Designing a nanobody against YaaA

The target is YaaA, a small S4 domain-containing protein from a Bacillota bacterium. The binding site spans a strand near its N-terminus, the loop that follows, a helix and the loop just beyond it.

Target sequence: MSKEVKNIIIHTDYITLGQLLKFADVVMEGGEAKAYLASSKILVNGIEENRRGKKIRSGDTIELPEMVIQISHQ

Starting nanobody: QVQLQESGGGLVQAGGSLRLSCAASGSLSGDYTIGWYRQAPGKQRELLASISNGGQINYADSVKDRFTISRDNAKNTVYLQINSLKPEDTAVYYCNSKLLISGSSIREYWGQGTQVTVSS

Folding the sequences together gives this model.
Amino acid sequence: MSKEVKNIIIHTDYITLGQLLKFADVVMEGGEAKAYLASSKILVNGIEENRRGKKIRSGDTIELPEMVIQISHQ
Amino acid sequence: QVQLQESGGGLVQAGGSLRLSCAASGSLSGDYTIGWYRQAPGKQRELLASISNGGQINYADSVKDRFTISRDNAKNTVYLQINSLKPEDTAVYYCNSKLLISGSSIREYWGQGTQVTVSS
């Protein structure tokens, strides 16, 4: 089964991975983002990532265990 | 500065429906997400549904078949239609907004909550 795709539009230059998880309602609090990243396999454009400070920009694709997030400007 | 006011809660018999409203005052511009949460006594607050400024909708699996989130931009209001209510849906229902201020900063606002009580 394909994972659900969630399209998120941002108008800032970037969003950090930790803030993205909160903004997308994957976690409720910033402390949860650290635990989530430590316990989950996360891919940013196909490359494993665990840093909550990783800058995510328009055009990036984030694969989580439960969904795929696609970031766009529009 | 965003202020959120929930309404539409109350007492309802099992099987009934309610329409909850989250009226936002202040500036809801830029990148934001509005979410509905609930918290029953002694339980953790849980996400039910959310809608972004771009219209992306998300539901918790537990309510996906019974709850519908929608937005009326003219009234600056987000609604949660809650159908087929069960006693276990009894909780205080909260509205939340998350505003992306910068790539590293989210400003979060909560309403005061509205009580939903479902009798058997």

On the target, the site includes K6, N7, I9 and I10 in the strand; Q19, K22, F23 and A24 in the helix; and H11, T12, Y14, I15, T16, D25 and M28 in loops. Residues are numbered sequentially along each chain, with no antibody numbering scheme.

All structures and outcomes here are computed predictions, and none comes from an experiment. Each step mutates the nanobody and compares the variant with the current lead, the best design so far.

1. Problem: What happens with T33V in CDR1 and Q56T in CDR2? Solution: The variant ranks better and becomes the current lead. T33 hydrogen-bonds to the backbone of target F23, whereas the similarly shaped but nonpolar V33 packs against that residue. Q56 rests on target K6, while the shorter T56 hydrogen-bonds to the backbone of N7. Valine plausibly suits an aromatic neighbour, but either mutation could account for the gain.

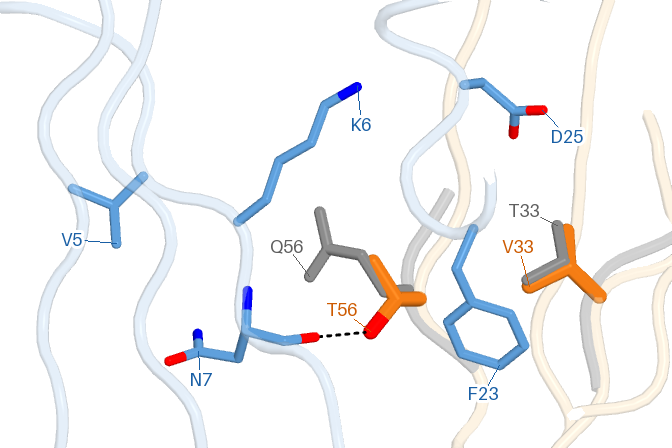
T33V and Q56T near target K6, N7 and F23, with old side chains in gray, new ones in orange and target residues in blue. Here and below, any dashes link polar atoms that lie close in one sampled model; the text follows the consensus of the predictions, so the two can differ.

2. Problem: How does G103P in CDR3 fare? Solution: It ranks worse and is dropped. Proline keeps glycine's backbone hydrogen bond with target T16 and adds packing on Y14, and binder T56 now leans on N7. However, binder L100 loses contact with target I10 and T12. The rigid ring may bend the loop enough to unseat that leucine.

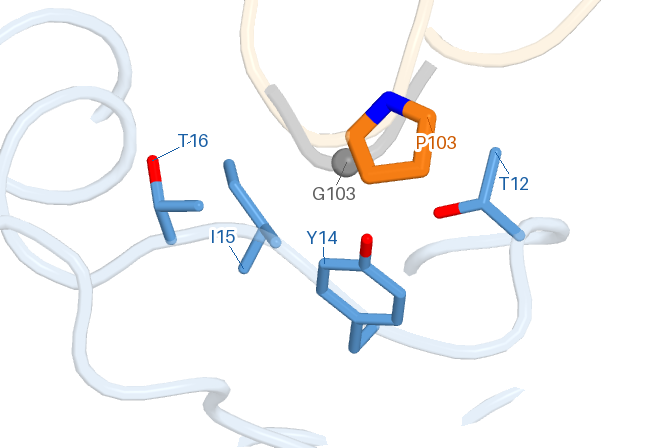
G103P beside target T12, Y14, I15 and T16.

3. Problem: What does G30K do in CDR1? Solution: This design ranks better, and we carry it forward. Glycine has no lasting contact with the target, while lysine lies against target H11. Its long carbon chain probably covers some of the histidine's surface, extending the interface at its edge.

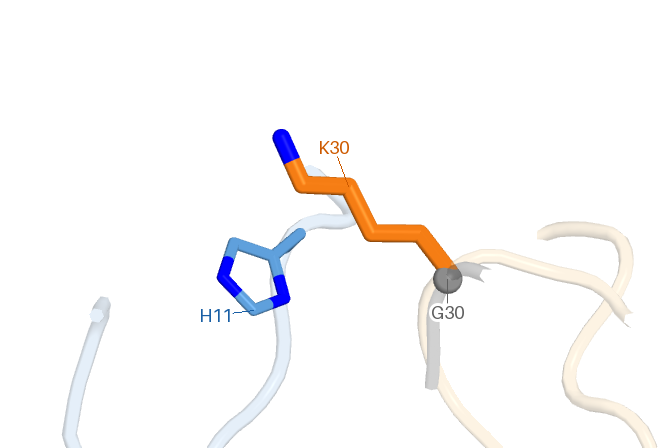
G30K next to target H11.

4. Problem: What if CDR3 takes G103P and S104T together? Solution: The pair ranks worse, so the lead stands. P103 packs on target T12 and Y14 and retains the bond to T16, while T104 keeps serine's backbone hydrogen bond to Q19. Binder L100 again lets go of I10 and T12. The resemblance to step 2 makes proline the likelier cause.

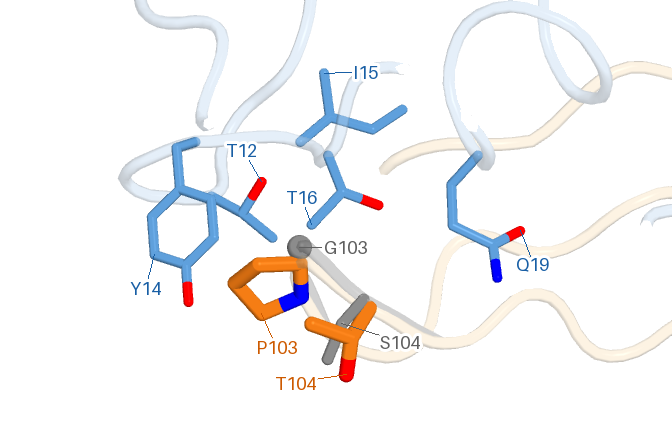
G103P and S104T with target T12, Y14, T16 and Q19.

5. Problem: And N53S in CDR2 combined with G103P? Solution: Again the variant ranks worse and is set aside. N53 only grazes target H11, and serine makes no regular contact. P103 sits as in step 4, while binder L100 loses target I10, K98 loses F23 and N58 loses its hydrogen bond to K6. Each proline variant weakens the leucine's packing, which suggests that the new contacts do not repay the disturbance.

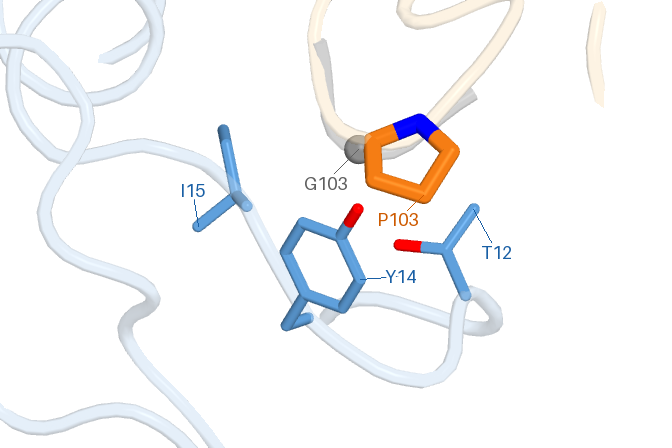
G103P among target T12, Y14 and I15.

6. Problem: What comes of S104T and E108T, both in CDR3? Solution: The result ranks better and takes over as the current lead. T104 preserves the backbone hydrogen bond to target Q19 and adds packing on Y14, plausibly through its extra methyl group. T108 gives up glutamate's salt bridge and only brushes target K22. Meanwhile, binder K98 trades packing on F23 for a hydrogen bond to the K22 backbone. We cannot divide the credit, but the salt bridge appears dispensable.

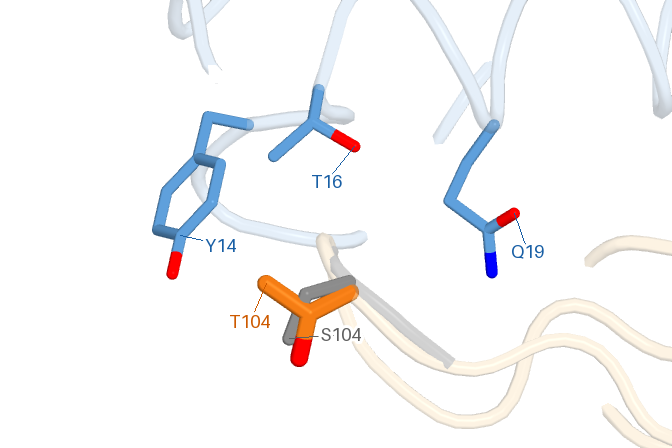
S104T near target Y14, T16 and Q19.

7. Problem: What is the effect of T56F and N58I in CDR2? Solution: The variant ranks about the same, and the lead is kept. F56 replaces the hydrogen bond to the target N7 backbone with packing on I8, F23 and A24. I58 loses asparagine's hydrogen bond and packing with K6 and scarcely reaches A24. Framework residue Y37 gains a hydrogen bond to target D25. The new contacts seem roughly to offset the lost ones.

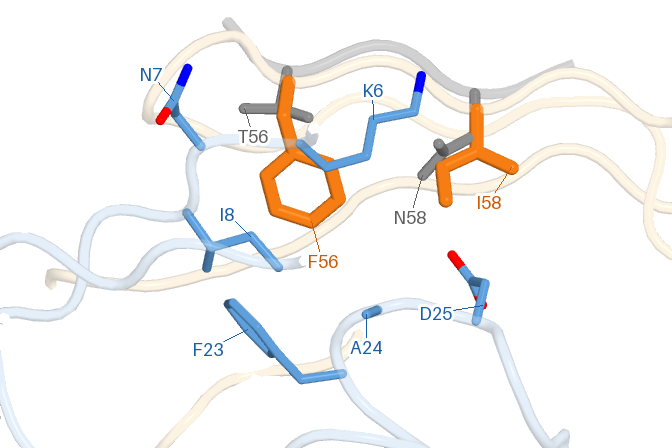
T56F and N58I with target K6, N7, I8, F23 and A24.

8. Problem: How does the design respond to D31E in CDR1? Solution: It ranks worse, and D31 stays. Aspartate packs on target I10 and H11 and hydrogen-bonds to H11, including its backbone. Glutamate packs on I9, I10 and H11 but loses that hydrogen bonding. Binder L100 picks up H11, and N58 loses its bond to K6. Since the charge is unchanged, the extra carbon probably carries the carboxylate past its partners.

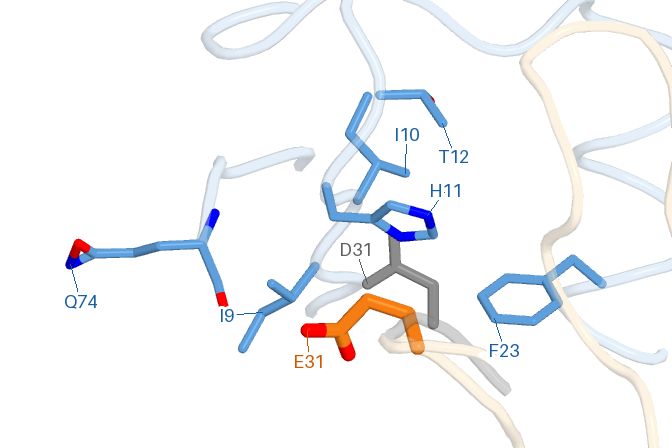
D31E beside target I9, I10 and H11.

9. Problem: What do G103I and I106Y do in CDR3? Solution: They rank far worse and are discarded. In the lead, G103 pairs with the backbone of target T16, and I106 packs on Q19, K22 and F23. The variant has no reliable predicted pose, so its contacts cannot be read. Both replacements are larger, and either might crowd the loop away from the target.

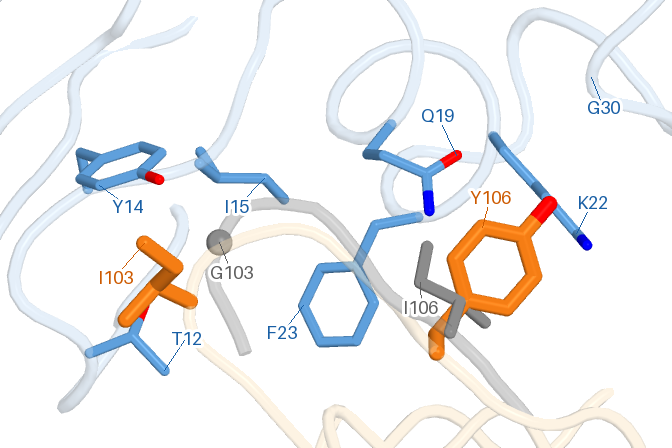
G103I and I106Y overlaid on the lead's pose, near target Y14, I15, Q19, K22 and F23.

10. Problem: What about S102T in CDR3? Solution: This one ranks level with the lead, more or less, and is not adopted. Serine and threonine each make only glancing contact with target T12, so the added methyl group seems to find little to do.

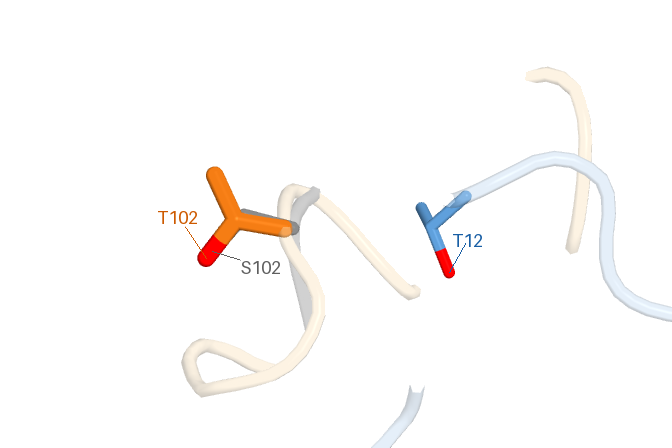
S102T next to target T12.

11. Problem: Where does D31S in CDR1 leave the design? Solution: It ranks far worse, so we keep aspartate. The variant cannot be placed on the target with confidence. Serine is shorter and uncharged, and presumably cannot reproduce D31's hold on target I10 and H11. Together with step 8, this suggests that both reach and chemistry matter here.

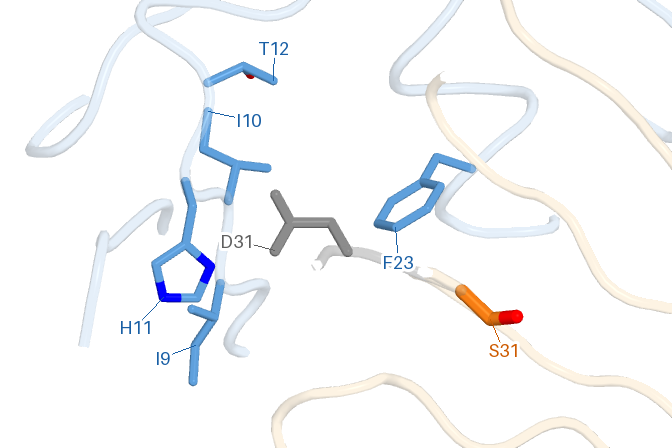
D31S overlaid on the lead's pose, near target I10, H11 and T12.

12. Problem: How do T56K in CDR2 and L100F in CDR3 turn out? Solution: Far worse is how this pair ranks, and neither is kept. No dependable pose emerges. In the lead, T56 bonds to the target N7 backbone, and L100 nestles among I10, T12, I15 and F23. Phenylalanine may be too bulky for that spot, or lysine may be repelled by nearby target K6.

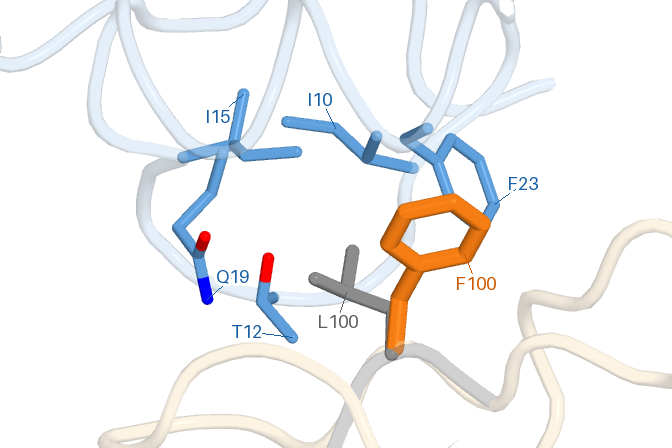
L100F among target I10, T12, I15 and F23.

13. Problem: What follows from K30G and V33T, which restore the starting CDR1? Solution: The variant ranks far worse, and the lead is unchanged. G30 loses the packing on target H11, and T33 returns from packing on F23 to bonding with its backbone. Binder Y37 gains a hydrogen bond to D25. The drop agrees with steps 1 and 3, though it does not isolate valine's contribution.

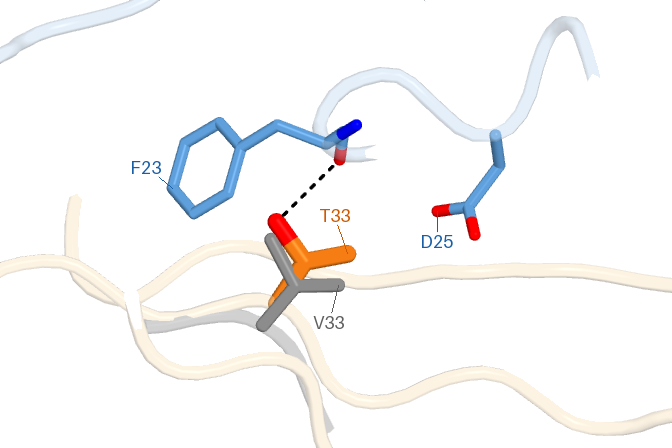
V33T near target F23 and D25.

14. Problem: What happens with K30N in CDR1 and L100A in CDR3? Solution: This combination ranks far worse and is left behind. Its pose is too uncertain to interpret. Alanine would leave a gap where leucine meets target I10, T12, I15 and F23, and asparagine offers H11 less carbon surface than lysine does. The gap looks the more serious, but that is an inference.

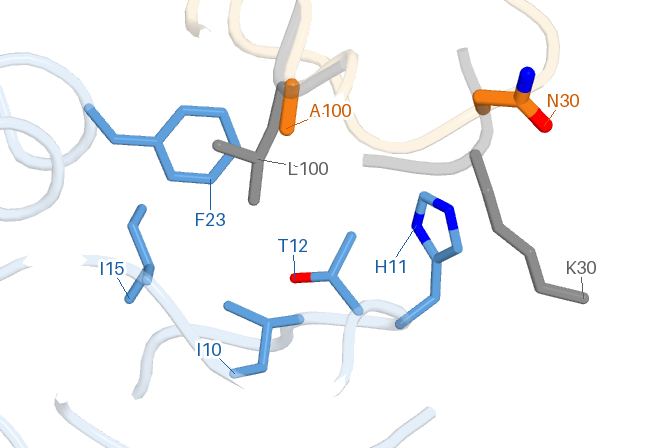
L100A and K30N with target I10, H11, I15 and F23.

15. Problem: How do S50G in CDR2 and S105R in CDR3 fare? Solution: They rank far worse, so both original serines remain. Glycine removes the hydroxyl that hydrogen-bonds to target D25, and binder N58 also loses its bond to K6. Arginine, like serine before it, hardly meets target Q19. The contacts point toward position 50, although a cost from arginine cannot be excluded.

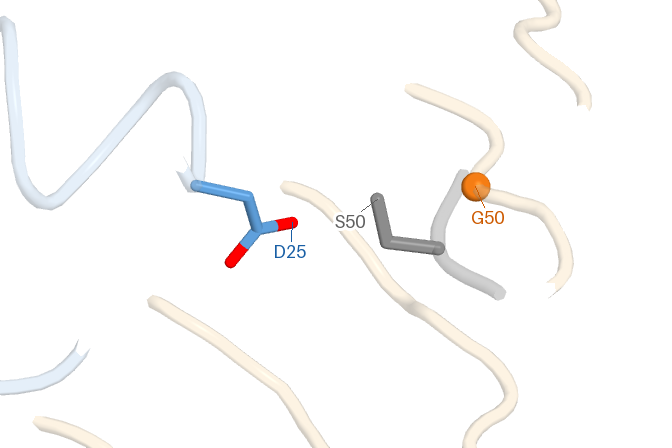
S50G beside target D25.

16. Problem: What if we make T56I in CDR2 and S105E in CDR3? Solution: The design ranks worse and is not taken further. Isoleucine packs on target N7 but cannot make threonine's hydrogen bond to its backbone. E105 stays at the fringe of Q19, and binder Y37 gains a bond to D25. The lost N7 bond may matter here because I56 lacks the broader packing that F56 finds in step 7, but the glutamate could also contribute.

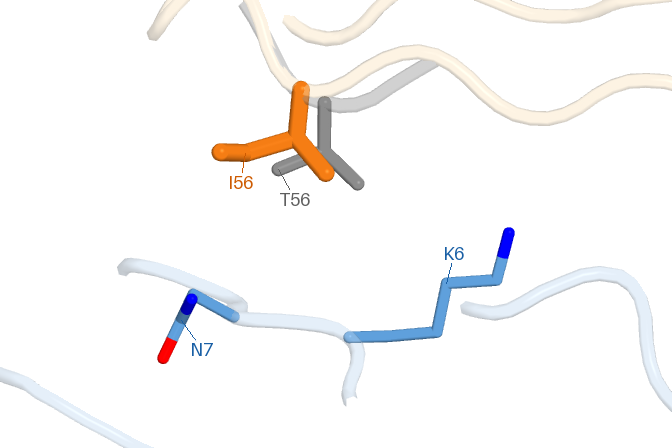
T56I near target K6 and N7.

17. Problem: What does V33W do in CDR1? Solution: It ranks far worse, and valine is retained. Tryptophan still packs on target F23 and also reaches I8, but the neighbouring contacts shift. Binder S50 loses its hydrogen bond to D25, while Y37 gains one. Binder K98 swaps its bond to the K22 backbone for packing on F23. The large ring probably forces a poorer fit despite touching more of the target.

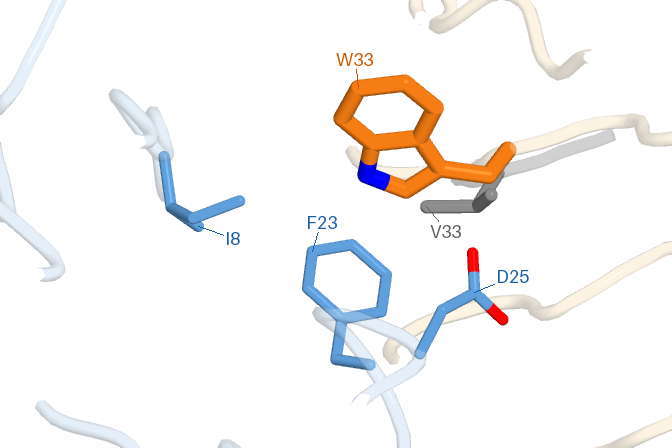
V33W with target I8, F23 and D25.

18. Problem: What is the result of S102I and T104D in CDR3? Solution: The pair ranks far worse, leaving the current lead in place. I102, like serine, only skims target T12. D104 keeps the backbone hydrogen bond to Q19 but loses the packing on Y14. A charged group may be unwelcome beside that aromatic ring, although isoleucine could share the blame.

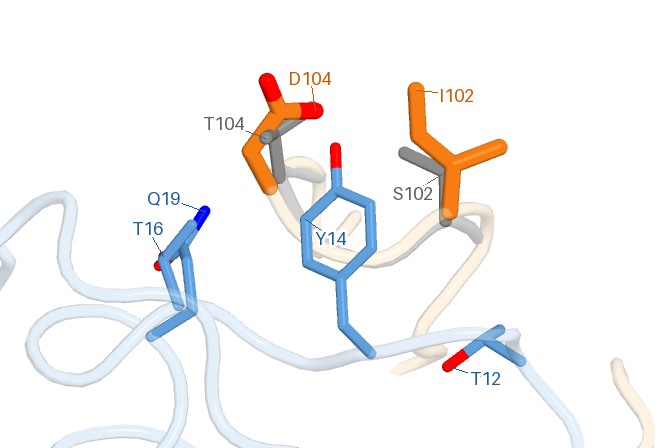
S102I and T104D near target T12, Y14 and Q19.

The best design overall is the lead from step 6, which carries G30K, T33V, Q56T, S104T and E108T. It ranks far better than the starting nanobody, and its interface is predicted with confidence.

Final nanobody: QVQLQESGGGLVQAGGSLRLSCAASGSLSKDYVIGWYRQAPGKQRELLASISNGGTINYADSVKDRFTISRDNAKNTVYLQINSLKPEDTAVYYCNSKLLISGTSIRTYWGQGTQVTVSS

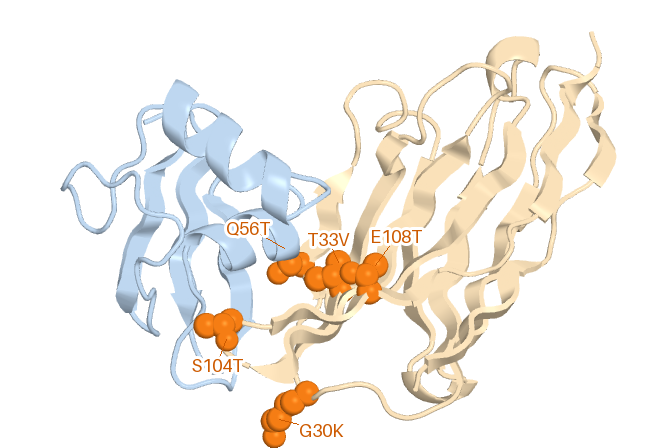
The final complex, with the target in pale blue, the binder in pale orange and side chains that differ from the start as orange spheres.

So what does YaaA want from a binder? The predictions favor medium-sized aliphatic side chains around target F23: V33, I106 and L100, with the leucine also covering I10, T12 and I15. Tryptophan is disfavored at binder position 33. So are the variants that resize 100 or 106, though each of those carries a second mutation.

Around this core, the predictions favor precisely placed polar groups. The clearest is binder D31 at target H11, where neither glutamate nor serine substitutes well, with K30 packing alongside. Target D25 takes a hydrogen bond from binder S50 and a salt bridge from K98, while framework residues Y37 and L47 rest on M28 and D25. Binder T56 and N58 bond to target N7 and K6, although a hydrophobic pair does about as well.

In CDR3, the favored arrangement is glycine at 103, pairing with the target T16 backbone, and threonine at 104, against Y14 and Q19. Position 102 accepts serine or threonine, and 108 need not form a salt bridge. The predictions argue against proline at 103 and, more generally, against gaining a new contact at the expense of those that D31, S50 and L100 already make.